An aspartate on a helix, just ahead of a loop containing a proline and a glycine, marked the centre of the site on the target, a DUF503 domain-containing protein from Spirochaetota. The binder was an antibody Fv. All structures and binding effects here, however plausible, were computed rather than measured.

Target sequence: MFIIIGYVKFFIEEASSLKDRRNIVKSVLRSLKNRFNISLVEWEDGEDFHYGKIGISAICNGRSSVNSLKEKIINFIDSYYPGRICDYSFQIEDIGDFDR

Starting design: VH: EVQLQESGPSLVKPSQTLSLTCSVTGDFEDDDVWSWIRKFPGNKLEYMGYIKFDGDTWYHPSLKSRISITRDTSKNQYYLQLNSVTTEDTATYYCARQGDNYWGQGTSVTVSS VL: DIVLTQSPATLSVTPGDSVSLSCRASQSVDIKIHWYQQKSHESPRLLIKYTSLLISGIPSRFSGSGSGTDFTLSINSVETEDFGMYFCQQTGHYPFTFGGGTKLEIK

Modelled complex:
């Protein structure tokens, strides 16, 4: 059993304030939640209201499922903000080795 | 899986309007975004534009005065219209789903008198 | 517009060789380079997004690297099915643009 943990940062050209960025990012989170069985948070470590950042985690049964999910999340954000992803990182952990 | 198929005339005369259809079947979502790309003779690719589910569009600046991308969501069809074509518009035209950038088979169009 | 210069224009190799294809941007595009393969009589197929994200179903012998203006597609141990055209695309600046391509052909 595997866990994926990561984030995606993307440019939001139309954002005009921190409140506006927050509303846009929350809309993206809502849409991701509706499409995928994943945990999501808005990640407000950005210095510019034109950048949205989201935190992501999920548990998957296999490594191929983890890689597929990563790609689908990227593709979803990319469909609305084409070519606007400026940074992302994902870690994959095998949690079947829990010592409990 | 999603399937995309481009269709339309293979020959268009200069000054006419080129009209192409992208028909989408299979595994797609209502809020997917669709784009048009063309490949000229000599392997030059040009990203022409896209349409979002809400009807919002973006067009390449060099085409903006004569391109239109529209949709009919009840038919799952997306349309490219290019007005006032010249021989320089001879190309293979592709539709694609934005995001995963999955392309259709393409349709070859020749602009010739 | 951002110009992408791909080199070499043609690369002749024997199956089993390892190769690197270059894409150089006229100004920085950050990590926003994507790689496509197009075989004869086929539509382009996405291999890699955002410099290094390998797409599902693409063999692990393909990899991407770079940032800013200089990008590389690497094929470790070329197979006969890999021959064809390779294009890079940038999405860092509108309009999105493609490189002129590299033809990978059998020696």
């Amino acid at each position: 059993m595997f866990i994926i943990i990561g984030y995606v940062k993307f440019f939001i050209e139309e954002a005009s304030s921190l409140k506006d960025r927050r509303n846009i990012v929350k809309s993206v989170l809502r849409s991701l939640k509706n499409r995928f069985n994943i945990s999501l948070v808005e990640w407000e470590d950005g210095e510019d209201f034109h950048y949205g950042k989201i935190g992501i985690s999920a548990i998957c049964n296999g490594r191929s499922s983890v890689n597929s999910l990563k790609e689908k999340i990227i593709n979803f954000i990319d469909s609305y903000y084409p070519g606007r992803i400026c940074d992302y990182s994902f870690q994959i952990e095998d949690i079947g080795d829990f010592d409990r | 899986e999603v399937q995309l198929q481009e269709s339309g005339p293979s020959l268009v005369k200069p000054s006419q309007t080129l009209s192409l259809t992208c028909s989408v079947t299979g595994d797609f979502e209502d809020d997917d975004v669709w784009s048009w790309i063309r490949k000229f003779p000599g392997n030059k690719l040009e990203y022409m534009g896209y349409i979002k589910f809400d009807g919002d569009t973006w067009y390449h600046p060099s085409l903006k005065s004569r391109i239109s991308i529209t949709r009919d969501t009840s038919k799952n069809q997306y349309y490219l219209q290019l007005n006032s074509v010249t021989t320089e518009d001879t190309a293979t035209y592709y539709c694609a789903r934005q995001g995963d950038n999955y392309w259709g088979q393409g349709t070859s169009v020749t602009v010739s008198s | 517009d951002i110009v992408l210069t791909q080199s070499p224009a043609t690369l002749s190799v024997t199956p089993g060789d390892s190769v690197s294809l270059s894409c150089r941007a006229s100004q920085s595009v950050d990590i926003k380079i994507h790689w496509y393969q197009q075989k004869s009589h086929e539509s382009p197929r996405l291999l890699i997004k955002y410099t290094s994200l390998l797409i599902s179903g693409i063999p692990s012998r393909f990899s991407g690297s770079g940032s800013g203006t200089d990008f590389t597609l690497s094929i470790n141990s070329v197979e006969t099915e890999d021959f064809g055209m390779y294009f890079c695309q940038q999405t860092g600046h509108y309009p999105f643009t493609f490189g002129g391509g590299t033809k990978l052909e059998i020696k």

Numbering ran sequentially along each chain, not by an antibody scheme. Binder residues are marked HC (heavy chain) or LC (light chain), and unmarked residues belong to the target. The starting Fv was the first working design.

## Variant 1

Swapped into the working design, HC Q98L/LC Y50R severely impaired predicted binding. HC Gln98 had rested against Ser79 and Pro82. LC Tyr50, in CDR-L2, had nestled among Ile74, Asp78, Gly83, Ile85 and Tyr88, hydrogen bonding to Asp78 and the backbone from Gly83 to Ile85. The variant could not be placed reliably on the target, perhaps because a flexible arginine could not replace that ring and hydroxyl.

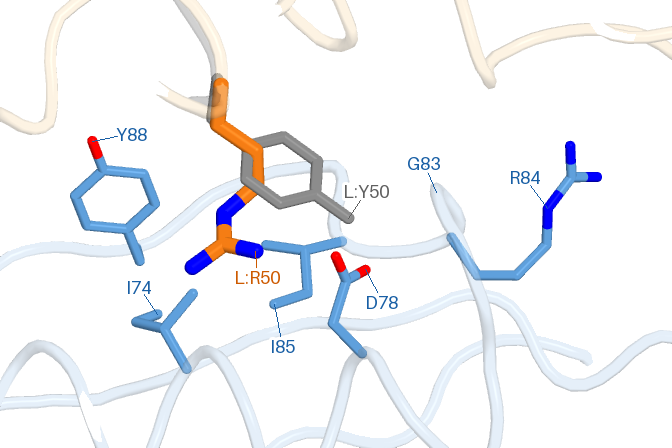
LC Y50R laid onto the earlier design's pose near Ile74, Asp78 and Ile85, with the old side chain gray, the new one orange and target residues blue. Dashes in these pictures mark polar contacts in a single prediction; the text counts only contacts that most of the models share.

## Variant 2

HC V33I/LC Y50I sent predicted binding far below that of the working design. HC Val33, in CDR-H1, had touched Ser79. No dependable complex emerged to show new contacts, but isoleucine at LC 50 lacked the hydroxyl for the tyrosine's hydrogen bonds, a likely cost.

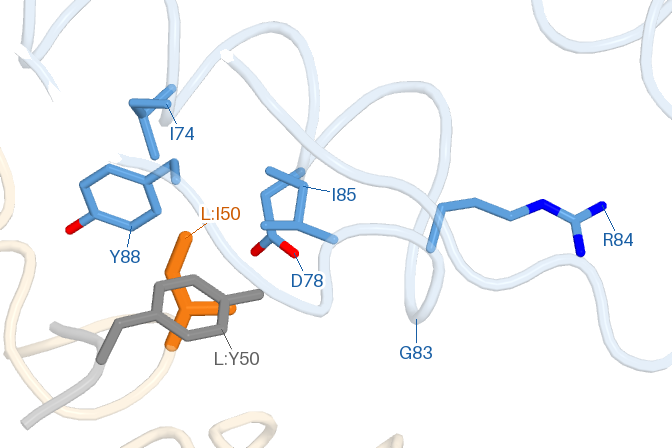
LC Y50I beside target Ile74, Asp78, Gly83 and Ile85.

## Variant 3

Introduced into the binder, HC E29W/LC D30E was a predicted improvement and was carried forward. In CDR-H1, HC Trp29 lay against Arg35 as the glutamate had, possibly giving the charged group a favorable aromatic face. In CDR-L1, LC Glu30 only grazed Tyr51 and Cys86, much as the aspartate had grazed Cys86. HC Val33 also reached Pro82 and LC Ile31 reached Asp87, while LC Tyr50 left Tyr88. Neither mutation was tested alone.

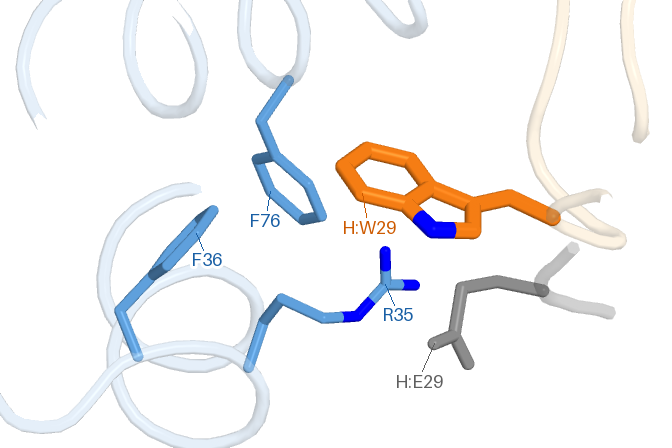
HC E29W beside target Arg35, Phe36 and Phe76.

## Variant 4

Placed in the working design, HC K52Y/LC K32D greatly weakened modelled binding. HC Lys52, in CDR-H2, had hydrogen bonded to the Tyr80 backbone, and LC Lys32 had stretched along Arg84, Ile85 and Cys86. The variant had no trustworthy placement. A bulky ring may have disrupted the first contact, or a short acid the second.

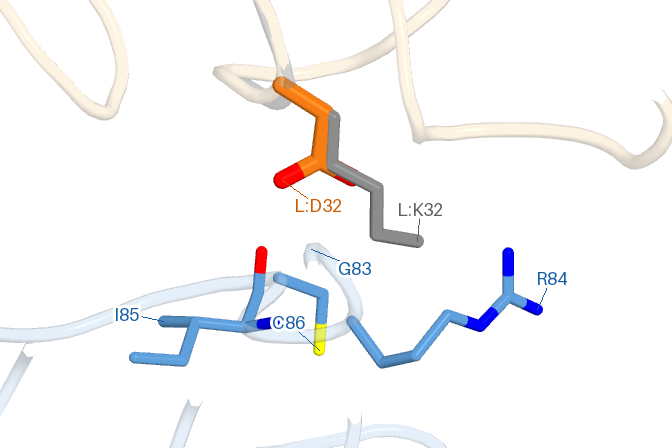
LC K32D beside target Gly83, Arg84, Ile85 and Cys86.

## Variant 5

With HC F53R/LC L53A, predicted binding was sharply down. HC Phe53 had leaned on Tyr80, whereas the arginine found no lasting partner. LC Leu53 had covered Lys70 and Ile74, whereas the alanine merely brushed Tyr88. Losing hydrophobic packing on both chains probably explained the drop.

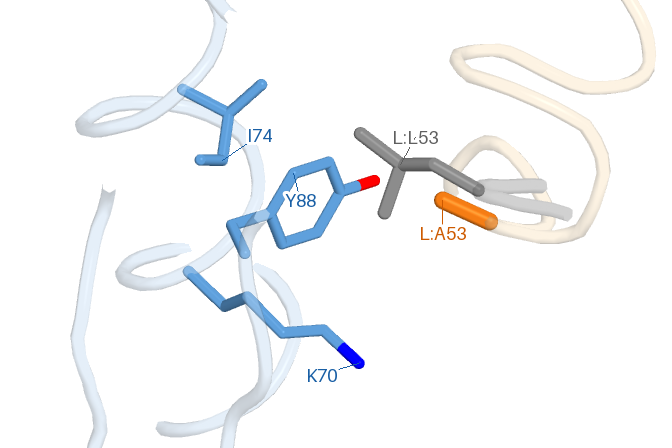
LC L53A beside target Lys70, Ile74 and Tyr88.

## Variant 6

LC Y50L/T91D was a major setback for computed binding. LC Leu50 met Asp78, Ile85 and Tyr88 but made none of the tyrosine's hydrogen bonds. In CDR-L3, LC Asp91 kept the threonine's bond to the Gly83 backbone, lost its backbone bond to Arg84, and brought a negative charge near Asp78. The Fv shifted on the target, plausibly from repulsion and lost anchoring together.

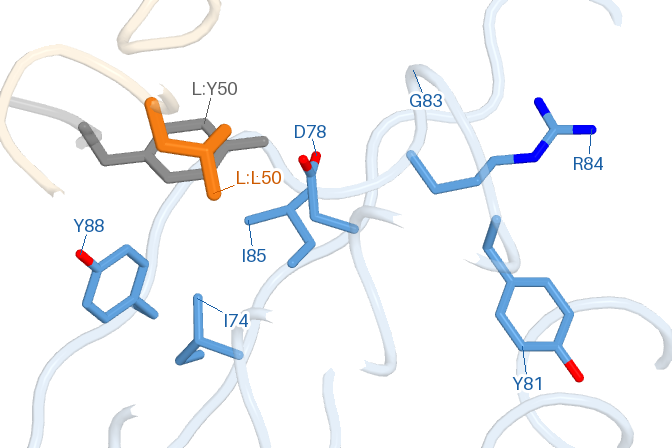
LC Y50L beside target Asp78, Gly83, Ile85 and Tyr88.

## Variant 7

Swapped in together, LC K49H/Y50L badly impaired predicted binding. The framework residue LC Lys49 had formed a hydrogen bond with Asn75 and a salt bridge with Asp78. No reliable binding geometry remained. A shorter, mostly neutral histidine beside a leucine probably left Asp78 without either polar partner.

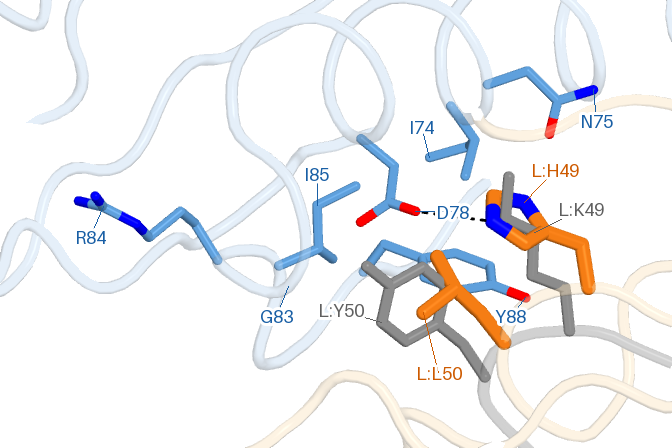
LC K49H/Y50L beside target Ile74, Asn75, Asp78 and Ile85.

## Variant 8

HC W29D/LC T91V brought predicted binding down relative to the working design. HC Asp29 kept the contact with Arg35 and added a salt bridge. LC Val91 still touched Gly83, but the threonine's hydrogen bonds to Gly83 and Arg84 disappeared, as did the bond from HC Lys52 to Tyr80. These losses, or that of the tryptophan ring, apparently outweighed the new contacts.

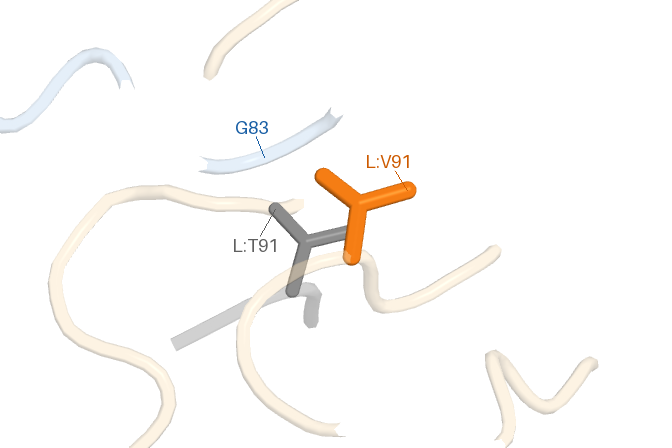
LC T91V beside target Gly83.

## Variant 9

HC D31I/LC I55L was an improvement for modelled binding and joined the working design. HC Ile31 gave up the aspartate's salt bridge to Arg35, kept its backbone bond to Ser79, and settled against Phe76 and Tyr80. Covering those aromatic rings may have been worth more than the ion pair. LC Leu55 touched Glu71 as the isoleucine had, and its contribution could not be separated.

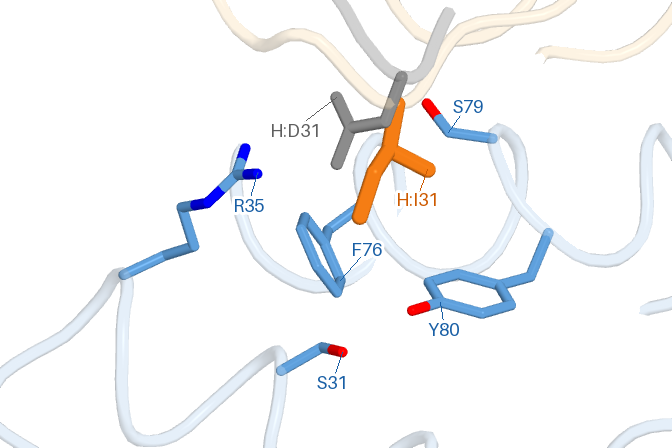
HC D31I beside target Arg35, Phe76, Ser79 and Tyr80.

## Variant 10

In the working design, LC I31V/F96W left predicted binding essentially unaltered and was not kept. LC Val31 retained Cys86 but lost the isoleucine's contacts with Asp87 and Tyr88. LC Trp96 pressed on Pro82 and Gly83, where the phenylalanine had only skimmed the loop, and LC Tyr50 and LC Ser52 gained hydrogen bonds to Tyr88. Gains and losses seemed to cancel.

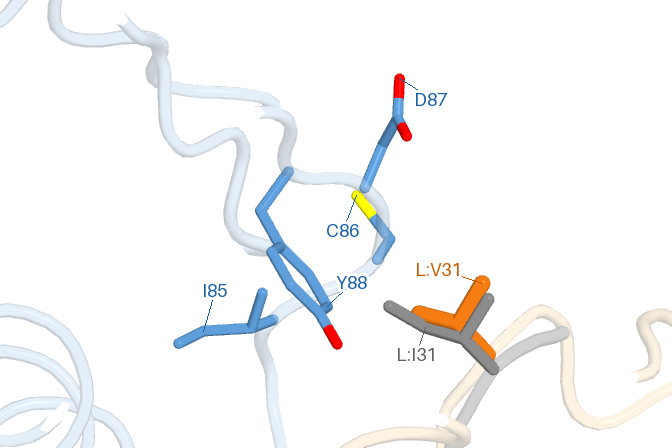
LC I31V beside target Cys86, Asp87 and Tyr88.

## Variant 11

With LC E30W/G92Q, computed binding fell steeply. LC Trp30 lay on Cys86 and Asp87, more contact than the glutamate had made. LC Gln92 found no stable partner, whereas the glycine had lightly touched Arg84. LC Ile31 and LC Lys32 both lost Cys86, and the lysine also left Arg84 while gaining bonds to the target backbone. The added bulk may have displaced useful neighbours.

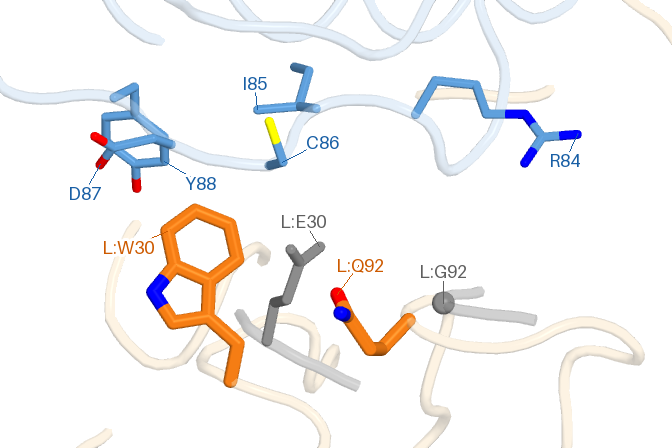
LC E30W/G92Q beside target Arg84, Cys86 and Asp87.

## Variant 12

Introduced into the binder, LC I31V/K32Q was a predicted gain and was retained. LC Val31 held Cys86 and Tyr88 but not Asp87, while LC Gln32 held Ile85 and Cys86 but not Arg84. The Tyr88 hydrogen bonds of variant 10 returned. Removing a positive charge beside Arg84 may have made the difference, although LC K32Q was never isolated.

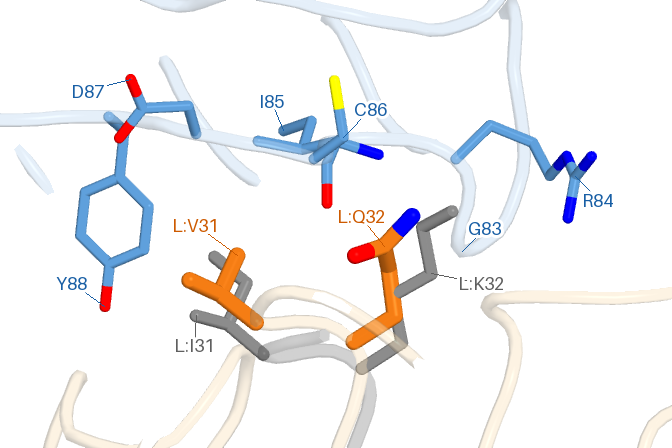
LC I31V/K32Q beside target Arg84, Ile85, Cys86 and Tyr88.

## Variant 13

Swapped into the working design, HC W29E/LC L53T impaired predicted binding. HC Trp29 by then scarcely reached Arg35, and the glutamate formed a salt bridge there. LC Thr53 kept Ile74 and a hydrogen bond to Tyr88 but lost the leucine's contact with Lys70. LC Lys49 also lost its salt bridge to Asp78, and LC Leu55 left Glu71, suggesting a looser grip on the helix.

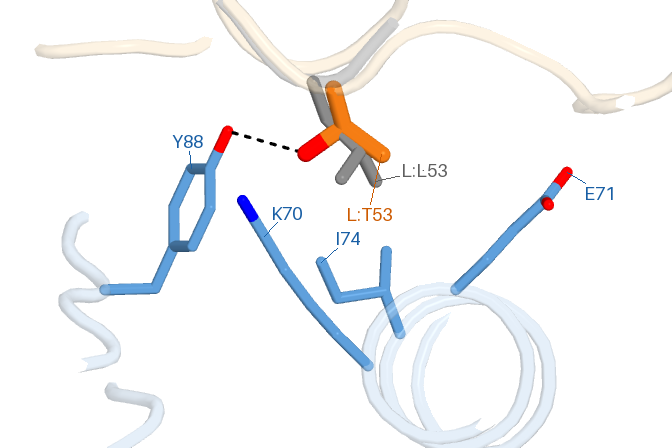
LC L53T beside target Lys70, Glu71, Ile74 and Tyr88.

## Variant 14

LC Q32L/L55Q put modelled binding far below that of the working design. LC Leu32 kept the glutamine's contacts and added Arg84, while LC Gln55 traded the leucine's packing against Glu71 for glancing contacts with Glu71 and Asn75. A nonpolar side chain may have suited the Arg84 loop poorly, but the contacts did not explain so large a drop.

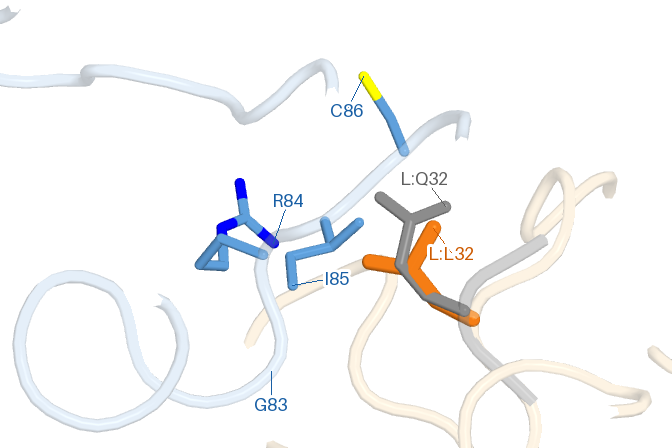
LC Q32L beside target Arg84, Ile85 and Cys86.

## Variant 15

HC Y50V/LC Y50W was a severe setback for predicted binding. HC Tyr50 had sat against Pro82, and LC Tyr50 had linked Asp78, the following loop and Tyr88. The variant yielded no convincing complex. Valine was perhaps too short to reach the proline, and tryptophan, larger and lacking a hydroxyl, probably fitted the tyrosine's niche poorly.

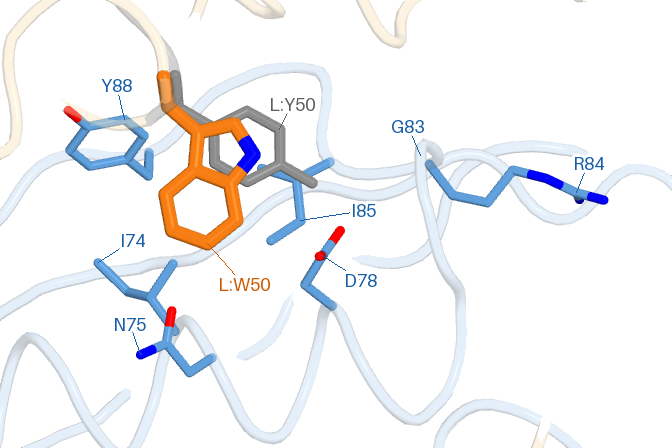
LC Y50W beside target Ile74, Asp78, Ile85 and Tyr88.

## The final design

Variant 12 was the best overall, with predicted binding far better than at the start. It carried HC E29W/D31I and LC D30E/I31V/K32Q/I55L, and its interface was modelled with confidence.

Final sequence: VH: EVQLQESGPSLVKPSQTLSLTCSVTGDFWDIDVWSWIRKFPGNKLEYMGYIKFDGDTWYHPSLKSRISITRDTSKNQYYLQLNSVTTEDTATYYCARQGDNYWGQGTSVTVSS VL: DIVLTQSPATLSVTPGDSVSLSCRASQSVEVQIHWYQQKSHESPRLLIKYTSLLLSGIPSRFSGSGSGTDFTLSINSVETEDFGMYFCQQTGHYPFTFGGGTKLEIK

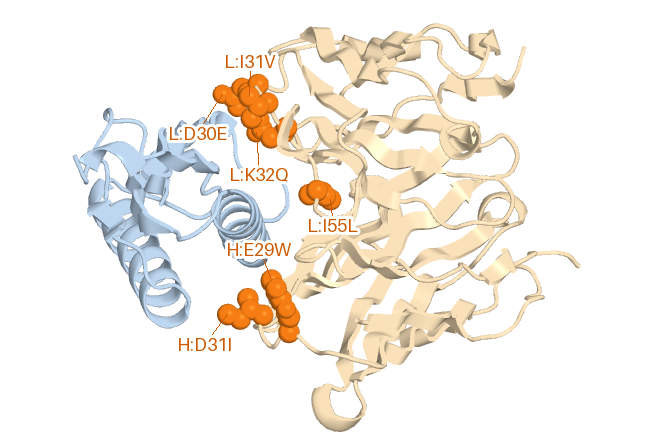
The whole final complex, with the target pale blue, the binder pale orange and side chains that differ from the start as orange spheres.

## What the target wanted

The predictions favored tyrosine at LC 50, packed among Ile74, Ile85 and Tyr88 and hydrogen bonded to Asp78 and the loop backbone. Every variant replacing it fared far worse, although mutations always came in pairs, so single-position preferences remained inferences. Around it, the favored designs kept LC Lys49 for Asn75 and Asp78, a small hydroxyl side chain at LC 91 for Gly83, and glycine at LC 92. Leucines at LC 53 and LC 55 covered the helix, while valine at LC 31 and a neutral, polar glutamine at LC 32 met Cys86.

On the heavy chain, the predictions favored a hydrophobic residue at HC 31 over Phe76 and Tyr80, aromatics at HC 50 and HC 53 against Pro82 and Tyr80, and HC Lys52 for the Tyr80 backbone. They disfavored variants with acids at LC 32 or LC 91, smaller residues at LC 53, or added bulk at LC 30 and LC 92. HC Asp30 paired with Arg35 in the final model, and trading HC Trp29 for a further salt bridge there never offset the accompanying losses.